The target is a bacterial disulfide reductase, or possibly one domain of it.

Target sequence: MTRPVRILYCHCAYARVVPEKVKEEVLQKLSESGVAFDAVADLCEMSARRDPALQRIAEAGAVKIAACYPRAVRWLFSAGQAPLQEGVEVLNMRVESADSVVNSLLGEGSPQEVKS

Starting nanobody (VHH), numbered sequentially rather than by an antibody scheme: QVQLVETGGGLVQPGGSLRLSCAASGFTFSESDMGWARQVPGKGLEWVSYIAPDGGALYQDSVKGRFTISRDNAKSTVYLQMNSLKPEDTAVYYCATPQGYSDGYYGELSWGQGTQVTVSS

Modelled complex:
């Protein structure tokens, strides 16, 4: 498979700074899209425990992350000793609509079945 | 250049409260992310709290509801109000801010020298 973009969804289960309806709608739409993505319960908790998965996510390269504060997400990865690369895009579910977030996650990185 | 000085630590009984302060200088405080981390005896450094320039805050689950981070941009100071303290909160507490932050990228955090908090009966 030659997909260049990886999608990460953070549910923010413990931080609770993302509107409930927005994050649930984003998750639902991603699940219905047929596009592969990864989900985590809470990046804040992962950073606090220095979860090794942070390094695996950071090493994936050009990942798109749906989460809370973009600057806070970069901070959490750095505090977890797994700084994010420059090409990483963080989408702010606190202030964007679910449609806006999903459209950005699925933009140029969306699977194009007609190419097959 | 970047200086972060933590104060306000001390010895307190379980259930007590402390307020930590971090005086910052050498950078544009009002535009910077700030946070707190702690070094628990026998464990590594762990993140505690984060505050954005506009005041938006995050907490790790073990302190949520008990700790409150705040900032006073006019005084270039970040605070951590710690209530309902438990023996598990015993640690050296450090203030932090991004090092080399430019164009939305940063790799490492700058840390202060720390202040000891001891919760013991």
């Amino acid at each position: 498979m030659t997909r260049p973009v990886r999608i990460l969804y953070c549910h923010c289960a413990y931080a609770r700074v993302v509107p409930e309806k927005v994050k649930e709608e984003v998750l639902q739409k991603l699940s219905e899209s047929g596009v592969a993505f990864d989900a985590v319960a809470d990046l804040c908790e992962m950073s606090a425990r220095r979860d090794p998965a942070l390094q695996r996510i950071a090493e994936a390269g050009a990942v798109k992350i749906a989460a809370c504060y973009p600057r806070a997400v970069r901070w959490l990865f750095s505090a977890g000793q797994a700084p994010l690369q420059e090409g990483v895009e963080v989408l702010n579910m606190r202030v964007e609509s679910a449609d806006s977030v999903v459209n950005s996650l699925l933009g140029e990185g969306s699977p194009q079945e007609v190419k097959s | 250049q970047v200086q972060l000085v933590e104060t306000g630590g001390g010895l307190v009984q379980p259930g007590g409260s402390l307020r930590l302060s971090c005086a910052a200088s050498g950078f544009t405080f009002s535009e910077s992310d700030m946070g707190w981390a702690r070094q628990v005896p026998g464990k590594g450094l762990e993140w505690v709290s984060y505050i954005a320039p506009d005041g938006g805050a995050l907490y790790q689950d073990s302190v949520k509801g008990r700790f409150t981070i705040s900032r006073d941009n006019a005084k270039s100071t970040v605070y951590l109000q710690m209530n309902s303290l438990k023996p598990e909160d015993t640690a050296v507490y450090y203030c932090a801010t991004p090092q080399g932050y430019s164009d939305g990228y940063y790799g490492e955090l700058s840390w202060g020298q720390g202040t000891q908090v001891t919760v013991s009966s």

All structures and effects here are computed, each effect reflecting a prediction model's score for the interface, and none is confirmed by experiment.

Step 1 makes E31D in the binder's CDR1, and the variant is level with the starting design by the score. The mutation keeps the negative charge and shortens the side chain by one methylene. The model cannot place either version on the target with confidence, so there are no contacts to compare. The starting design remains the running best.

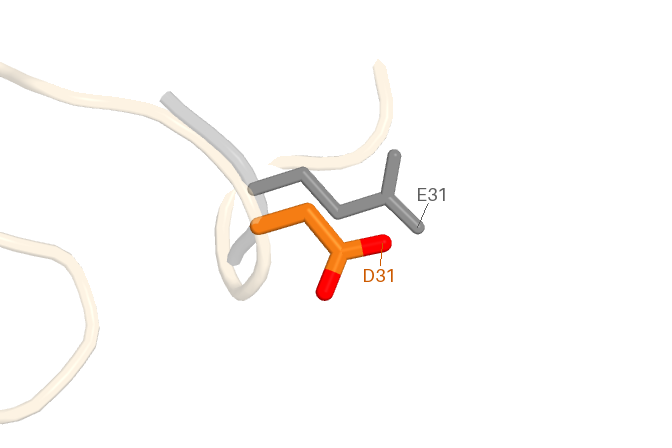
E31D, with no target residue near enough to draw; in the close-ups the old side chain is gray, the new one orange and target residues blue. Each close-up shows one of several predicted models, with close polar atoms joined by dashes; the description keeps to bonds found in a majority of the models.

Step 2 tries Y50Q in CDR2, which is inferior by the score. An aromatic ring gives way to a flexible, polar amide with less surface to bury. Losing that surface may matter, but with both poses uncertain the decline cannot be tied to a contact. The binder keeps Y50.

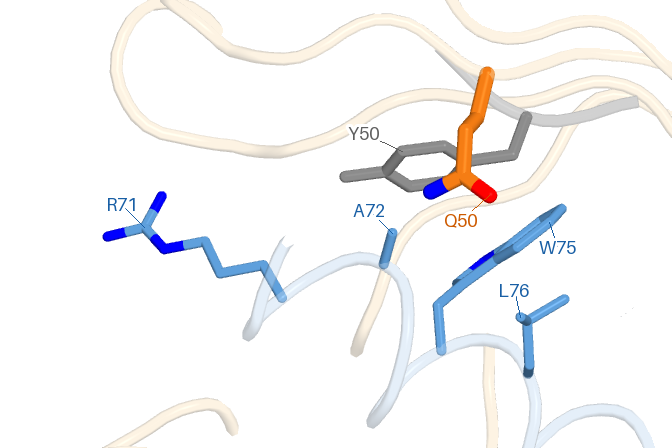
Y50Q with target residues R71, A72, W75 and L76.

In step 3, L58R, also in CDR2, is likewise inferior to the starting design. It replaces a hydrophobic side chain with a long, positively charged one that is costly to bury without a partner. The placement is still unreliable, so this explanation is only a possibility, and the mutation is dropped.

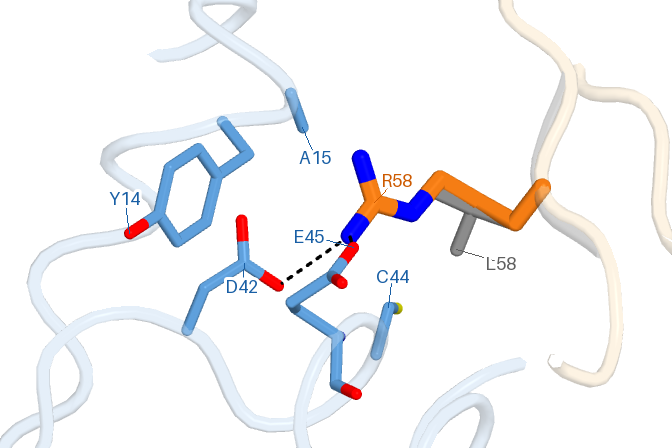
L58R with target residues Y14, A15, D42, C44 and E45, the old binder laid onto the new pose.

Step 4 combines Y50F+Y105P+L109V and is inferior by the score. The binder loses a hydroxyl in CDR2, while in CDR3 it trades an aromatic ring for a backbone-constraining proline and shortens a leucine. No dependable pose emerges, and the three effects cannot be separated. None of the mutations is kept.

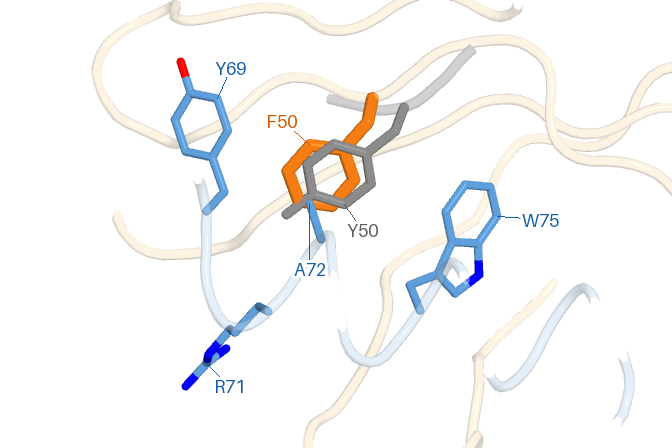
Y50F with target residues Y69, R71, A72 and W75.

Step 5 introduces D54E+G56D in CDR2, and the pair is superior by the score. For the first time the model settles on a pose. In it, the binder's D56 rests against the target's Y69, offering a side chain where glycine had none, while the lengthened E54 makes no consistent contact. The contact with Y69 is a plausible source of the gain, although neither mutation is tested alone. Both enter the running best.

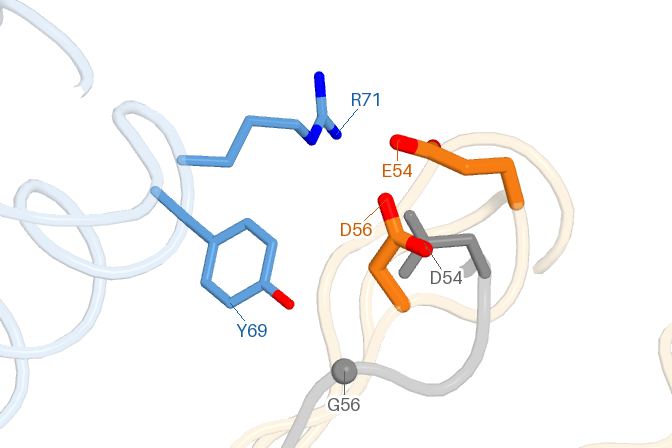
G56D and D54E with target residues Y69 and R71.

Step 6, G107Y in CDR3, is inferior to this new running best. The backbone of the binder's G107 forms a hydrogen bond with the target's S78, and with tyrosine in its place the pose becomes uncertain. Glycine allows close approach and backbone angles that other residues find unfavorable, so a large ring may crowd the target or reshape the loop. G107 stays.

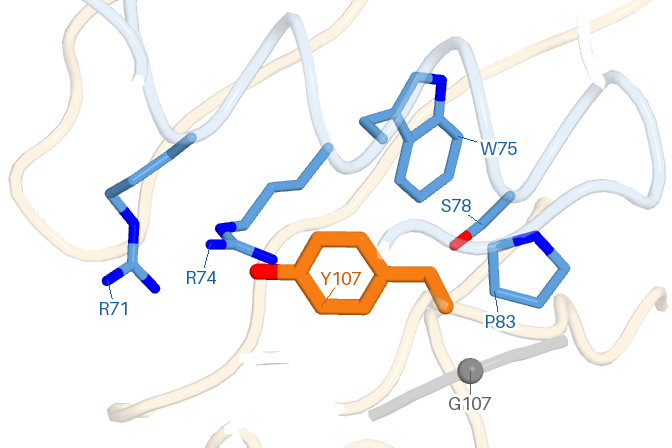
G107Y laid onto the earlier design's pose, with target residues R71, R74, W75, S78 and P83.

With D56G+P98F, step 7 is far inferior by the score. The first mutation removes the side chain lying against the target's Y69. The second puts a bulky, rigid ring in CDR3 where proline meets the target's W75. The model no longer finds a reliable arrangement, and either change could be responsible. Both are discarded.

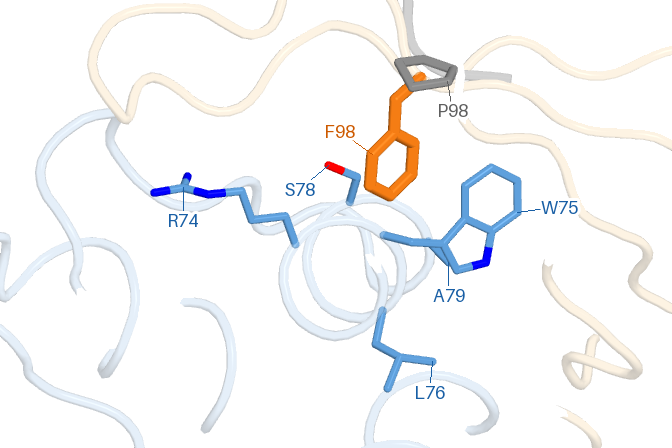
P98F laid onto the earlier design's pose, with target residues R74, W75, L76, S78 and A79.

Step 8 tests P53Q in CDR2 and ties with the running best. Glutamine lies against the target's R71 just as proline does, and the neighboring binder residue E54 gains a salt bridge to that arginine. The added ion pair brings no net benefit, perhaps because exposed charges are already well solvated. Position 53 evidently tolerates a flexible polar residue, but the running best is unchanged.

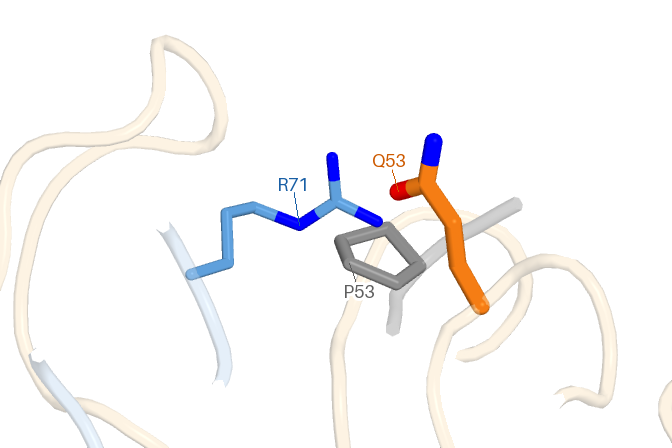
P53Q with target residue R71.

Step 9 pairs G35S+G107A, and the result is far inferior by the score. Before the change, G35 in CDR1 only grazes the target's W75, and G107 makes its backbone hydrogen bond to the target's S78. Both additions are small, yet the predicted pose loses its reliability. The outcome agrees with step 6 in suggesting that position 107 needs glycine, though serine at 35 may share the blame. Both glycines are retained.

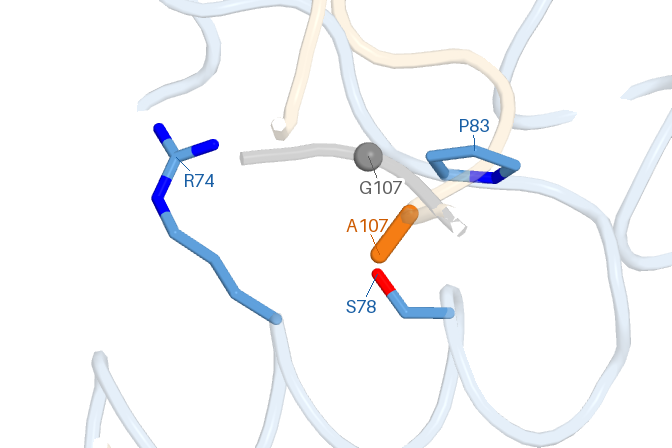
G107A laid onto the earlier design's pose, with target residues R74, S78 and P83.

In step 10 the single CDR3 mutation L109F is far inferior to the running best. The binder's leucine fits against W75, S78 and A79, which lie together on a target helix. Phenylalanine is also hydrophobic, but it is larger and flat, and with it the model cannot position the binder confidently. The site therefore appears to select for shape as well as hydrophobicity, and L109 is kept.

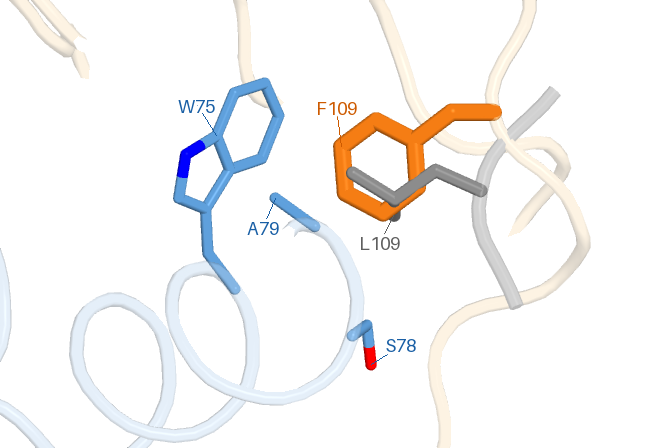
L109F with target residues W75, S78 and A79.

Step 11 makes A57M in CDR2, which is superior by the score. Neither alanine nor methionine holds a steady contact with the target, so the contacts do not explain the gain. An indirect effect on the loop, next to the binder's D56, is conceivable. M57 joins E54 and D56 in the running best.

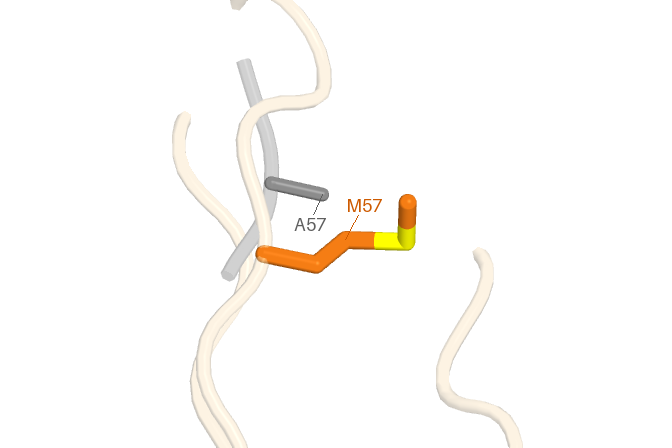
A57M, with no target residue close enough to be drawn.

Step 12 places three charges in CDR3 through G104R+G107E+L109E and is far inferior by the score. In the running best, G104 brushes the target's R74, G107 bonds through its backbone to the target's S78, and L109 covers part of the helix around the target's W75. The variant has no trustworthy pose. Arginine near R74 could be repelled, and the glutamates remove both a glycine and a hydrophobic contact, but the individual costs are unknown. The set is rejected.

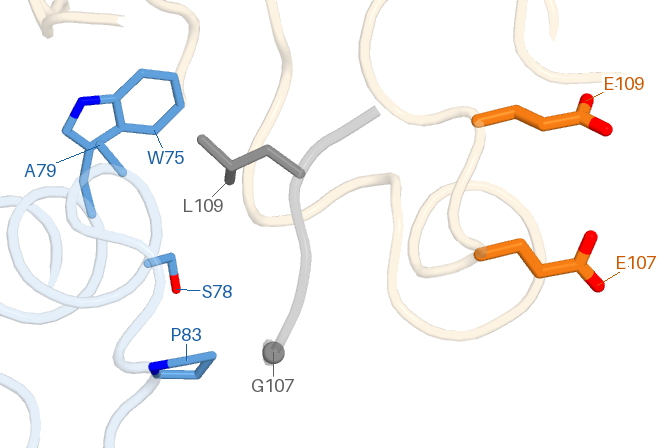
L109E and G107E laid onto the earlier design's pose, with target residues W75, S78, A79 and P83.

For step 13 the mutations are D56G+P98L+S102G, and the variant is inferior by the score. Glycine at binder position 56 keeps only a marginal contact with the target's Y69. In CDR3, L98 packs against the target's W75, which proline only skims in the running best, and position 102 has no regular contact in either form. The binder's D33 also gains contact with W75, while its Y106 loses it. With gains and losses mixed, this step alone cannot identify the harmful change, and the combination is set aside.

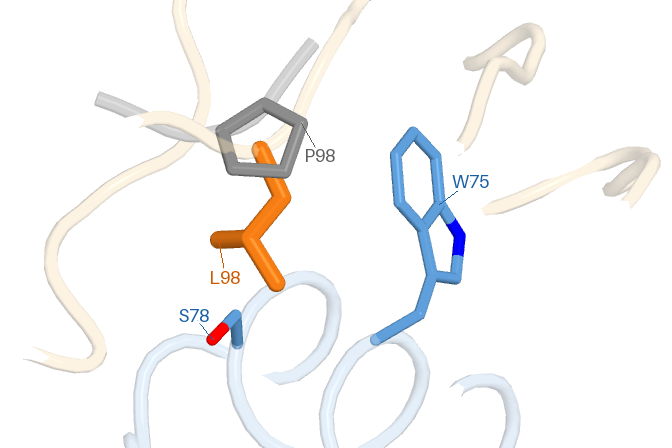
P98L with target residues W75 and S78.

Step 14, G35Q in CDR1, is inferior to the running best. Where glycine hardly reaches the target's W75, glutamine both packs against it and forms a hydrogen bond, and the binder's Y101 picks up contact with the target's R71. However, three interactions disappear: the backbone hydrogen bonds from binder D61 to target E45 and from binder G107 to target S78, and the packing of binder A96 on W75. The longer side chain seems to win local contacts by shifting the wider interface out of register. G35 remains.

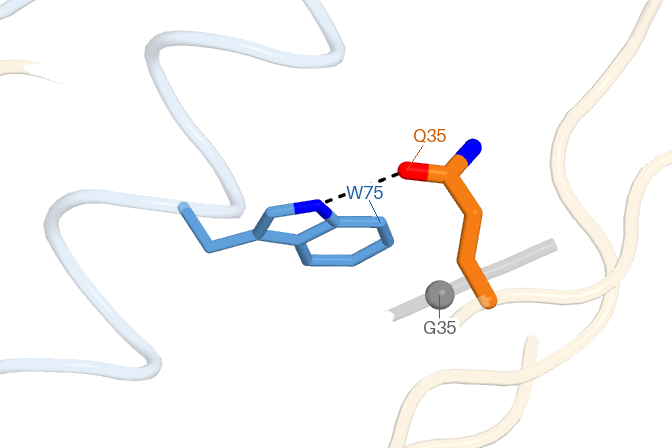
G35Q with target residue W75.

By the score, D33V in step 15 is far inferior. This CDR1 aspartate lies against the target's R71 and forms a salt bridge with it. Valine is of similar size but has no charge to offer, and the pose becomes unreliable. Unlike the extra salt bridge of step 8, this one appears central to holding the binder in place, and D33 is preserved.

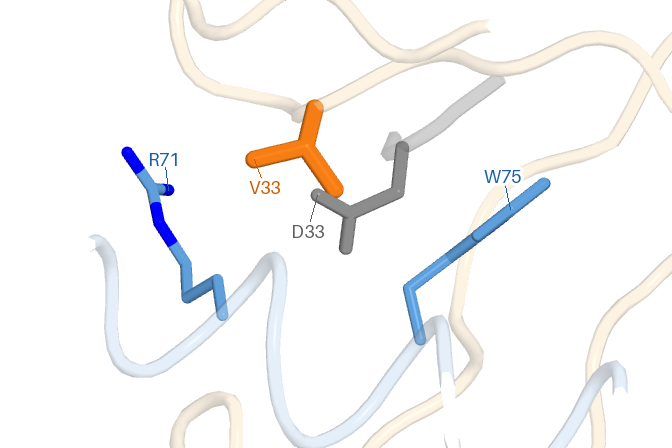
D33V with target residues R71 and W75.

Step 16 applies P98L alone, and it is superior by the score. Leucine turns proline's slight contact with the target's W75 into proper packing and also reaches the target's S78, probably filling space along the helix. The surroundings adjust. Binder D33 meets W75, and the framework residue W47 exchanges its packing on W75 for hydrogen bonds to the target's S47 and C44 backbone. Binder Y105 and Y106 lose contact with target E86 and W75, respectively. Since leucine helps on the same background used in step 13, that earlier decline points to D56G, S102G or both. L98 is carried forward.

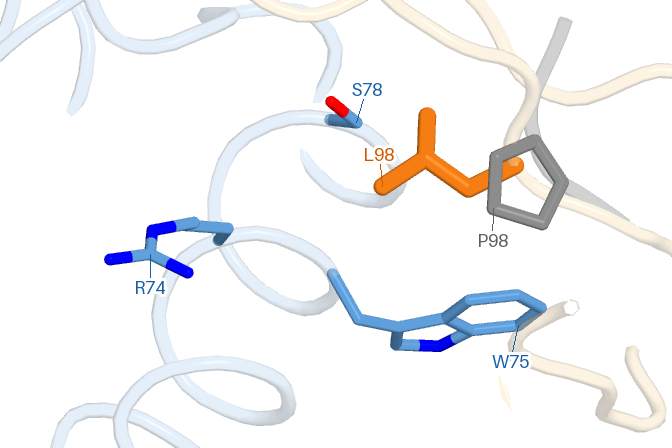
P98L with target residues R74, W75 and S78.

Step 17 combines E31D+A52G+P53Q and is superior to the running best. The binder's D31 keeps the backbone hydrogen bond that E31 makes to the target's R71, Q53 adds a hydrogen bond to its packing on that arginine, and position 52 stays without a stable contact. Elsewhere, binder Y50 gains a hydrogen bond to the backbone of target A72, and binder D33 swaps packing on W75 for a backbone hydrogen bond. The binder's W47 returns to W75, giving up its two new hydrogen bonds. E31D and P53Q are each neutral on earlier backgrounds, so the gain may come from A52G letting CDR2 settle differently, or from the combination. All three are kept.

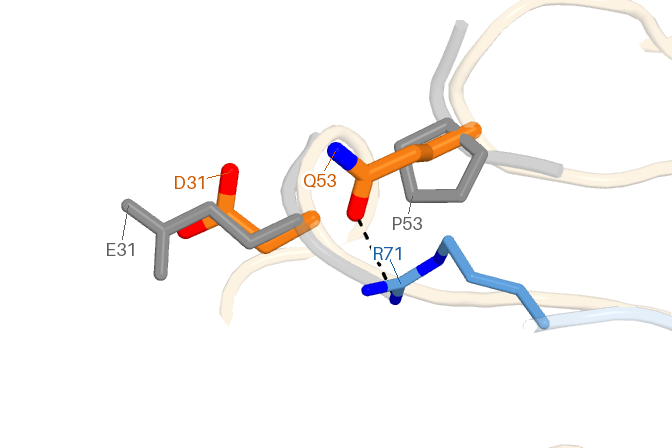
P53Q and E31D with target residue R71.

The design from step 17 is the overall best. It carries E31D+A52G+P53Q+D54E+G56D+A57M+P98L, is far superior to the start by the score, and has a confidently predicted interface.

Final sequence: QVQLVETGGGLVQPGGSLRLSCAASGFTFSDSDMGWARQVPGKGLEWVSYIGQEGDMLYQDSVKGRFTISRDNAKSTVYLQMNSLKPEDTAVYYCATLQGYSDGYYGELSWGQGTQVTVSS

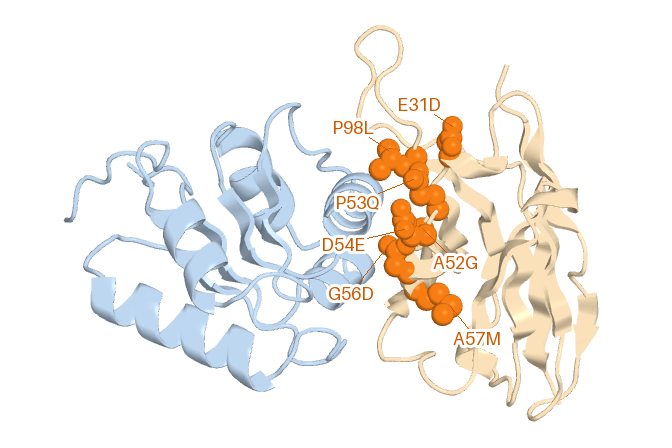
The final complex, with the target pale blue, the binder pale orange and side chains that differ from the start as orange spheres.

The predictions favor a binder that surrounds the target's W75 with well-fitted nonpolar surface and meets its R71 with polar groups. Binder W47, Y50, A96, L98 and L109 cover W75, with leucine the preferred residue tested at both 98 and 109. At R71, the carboxylate of binder D33 appears essential, supported by hydrogen bonds from Q53 and D31. Binder D56 and the hydrophobic L58 lie against the target's Y69, and L58 also reaches target V17 and C44. The framework extends the interface, with E46, W47 and Q60 against target A48, D61 at target Y14 and E45, and K64 at the Y14 backbone. M57 is favored for reasons the contacts do not reveal.

The predictions also favor leaving room, with glycine at binder position 35 beside W75 and at 107, where the backbone bonds to the target's S78. They argue against removing the charge at 33, placing an aromatic ring at 107 or 109, and replacing Y50 with glutamine or L58 with arginine. A new contact is not enough to improve the predicted binding if it displaces those that already hold the interface together.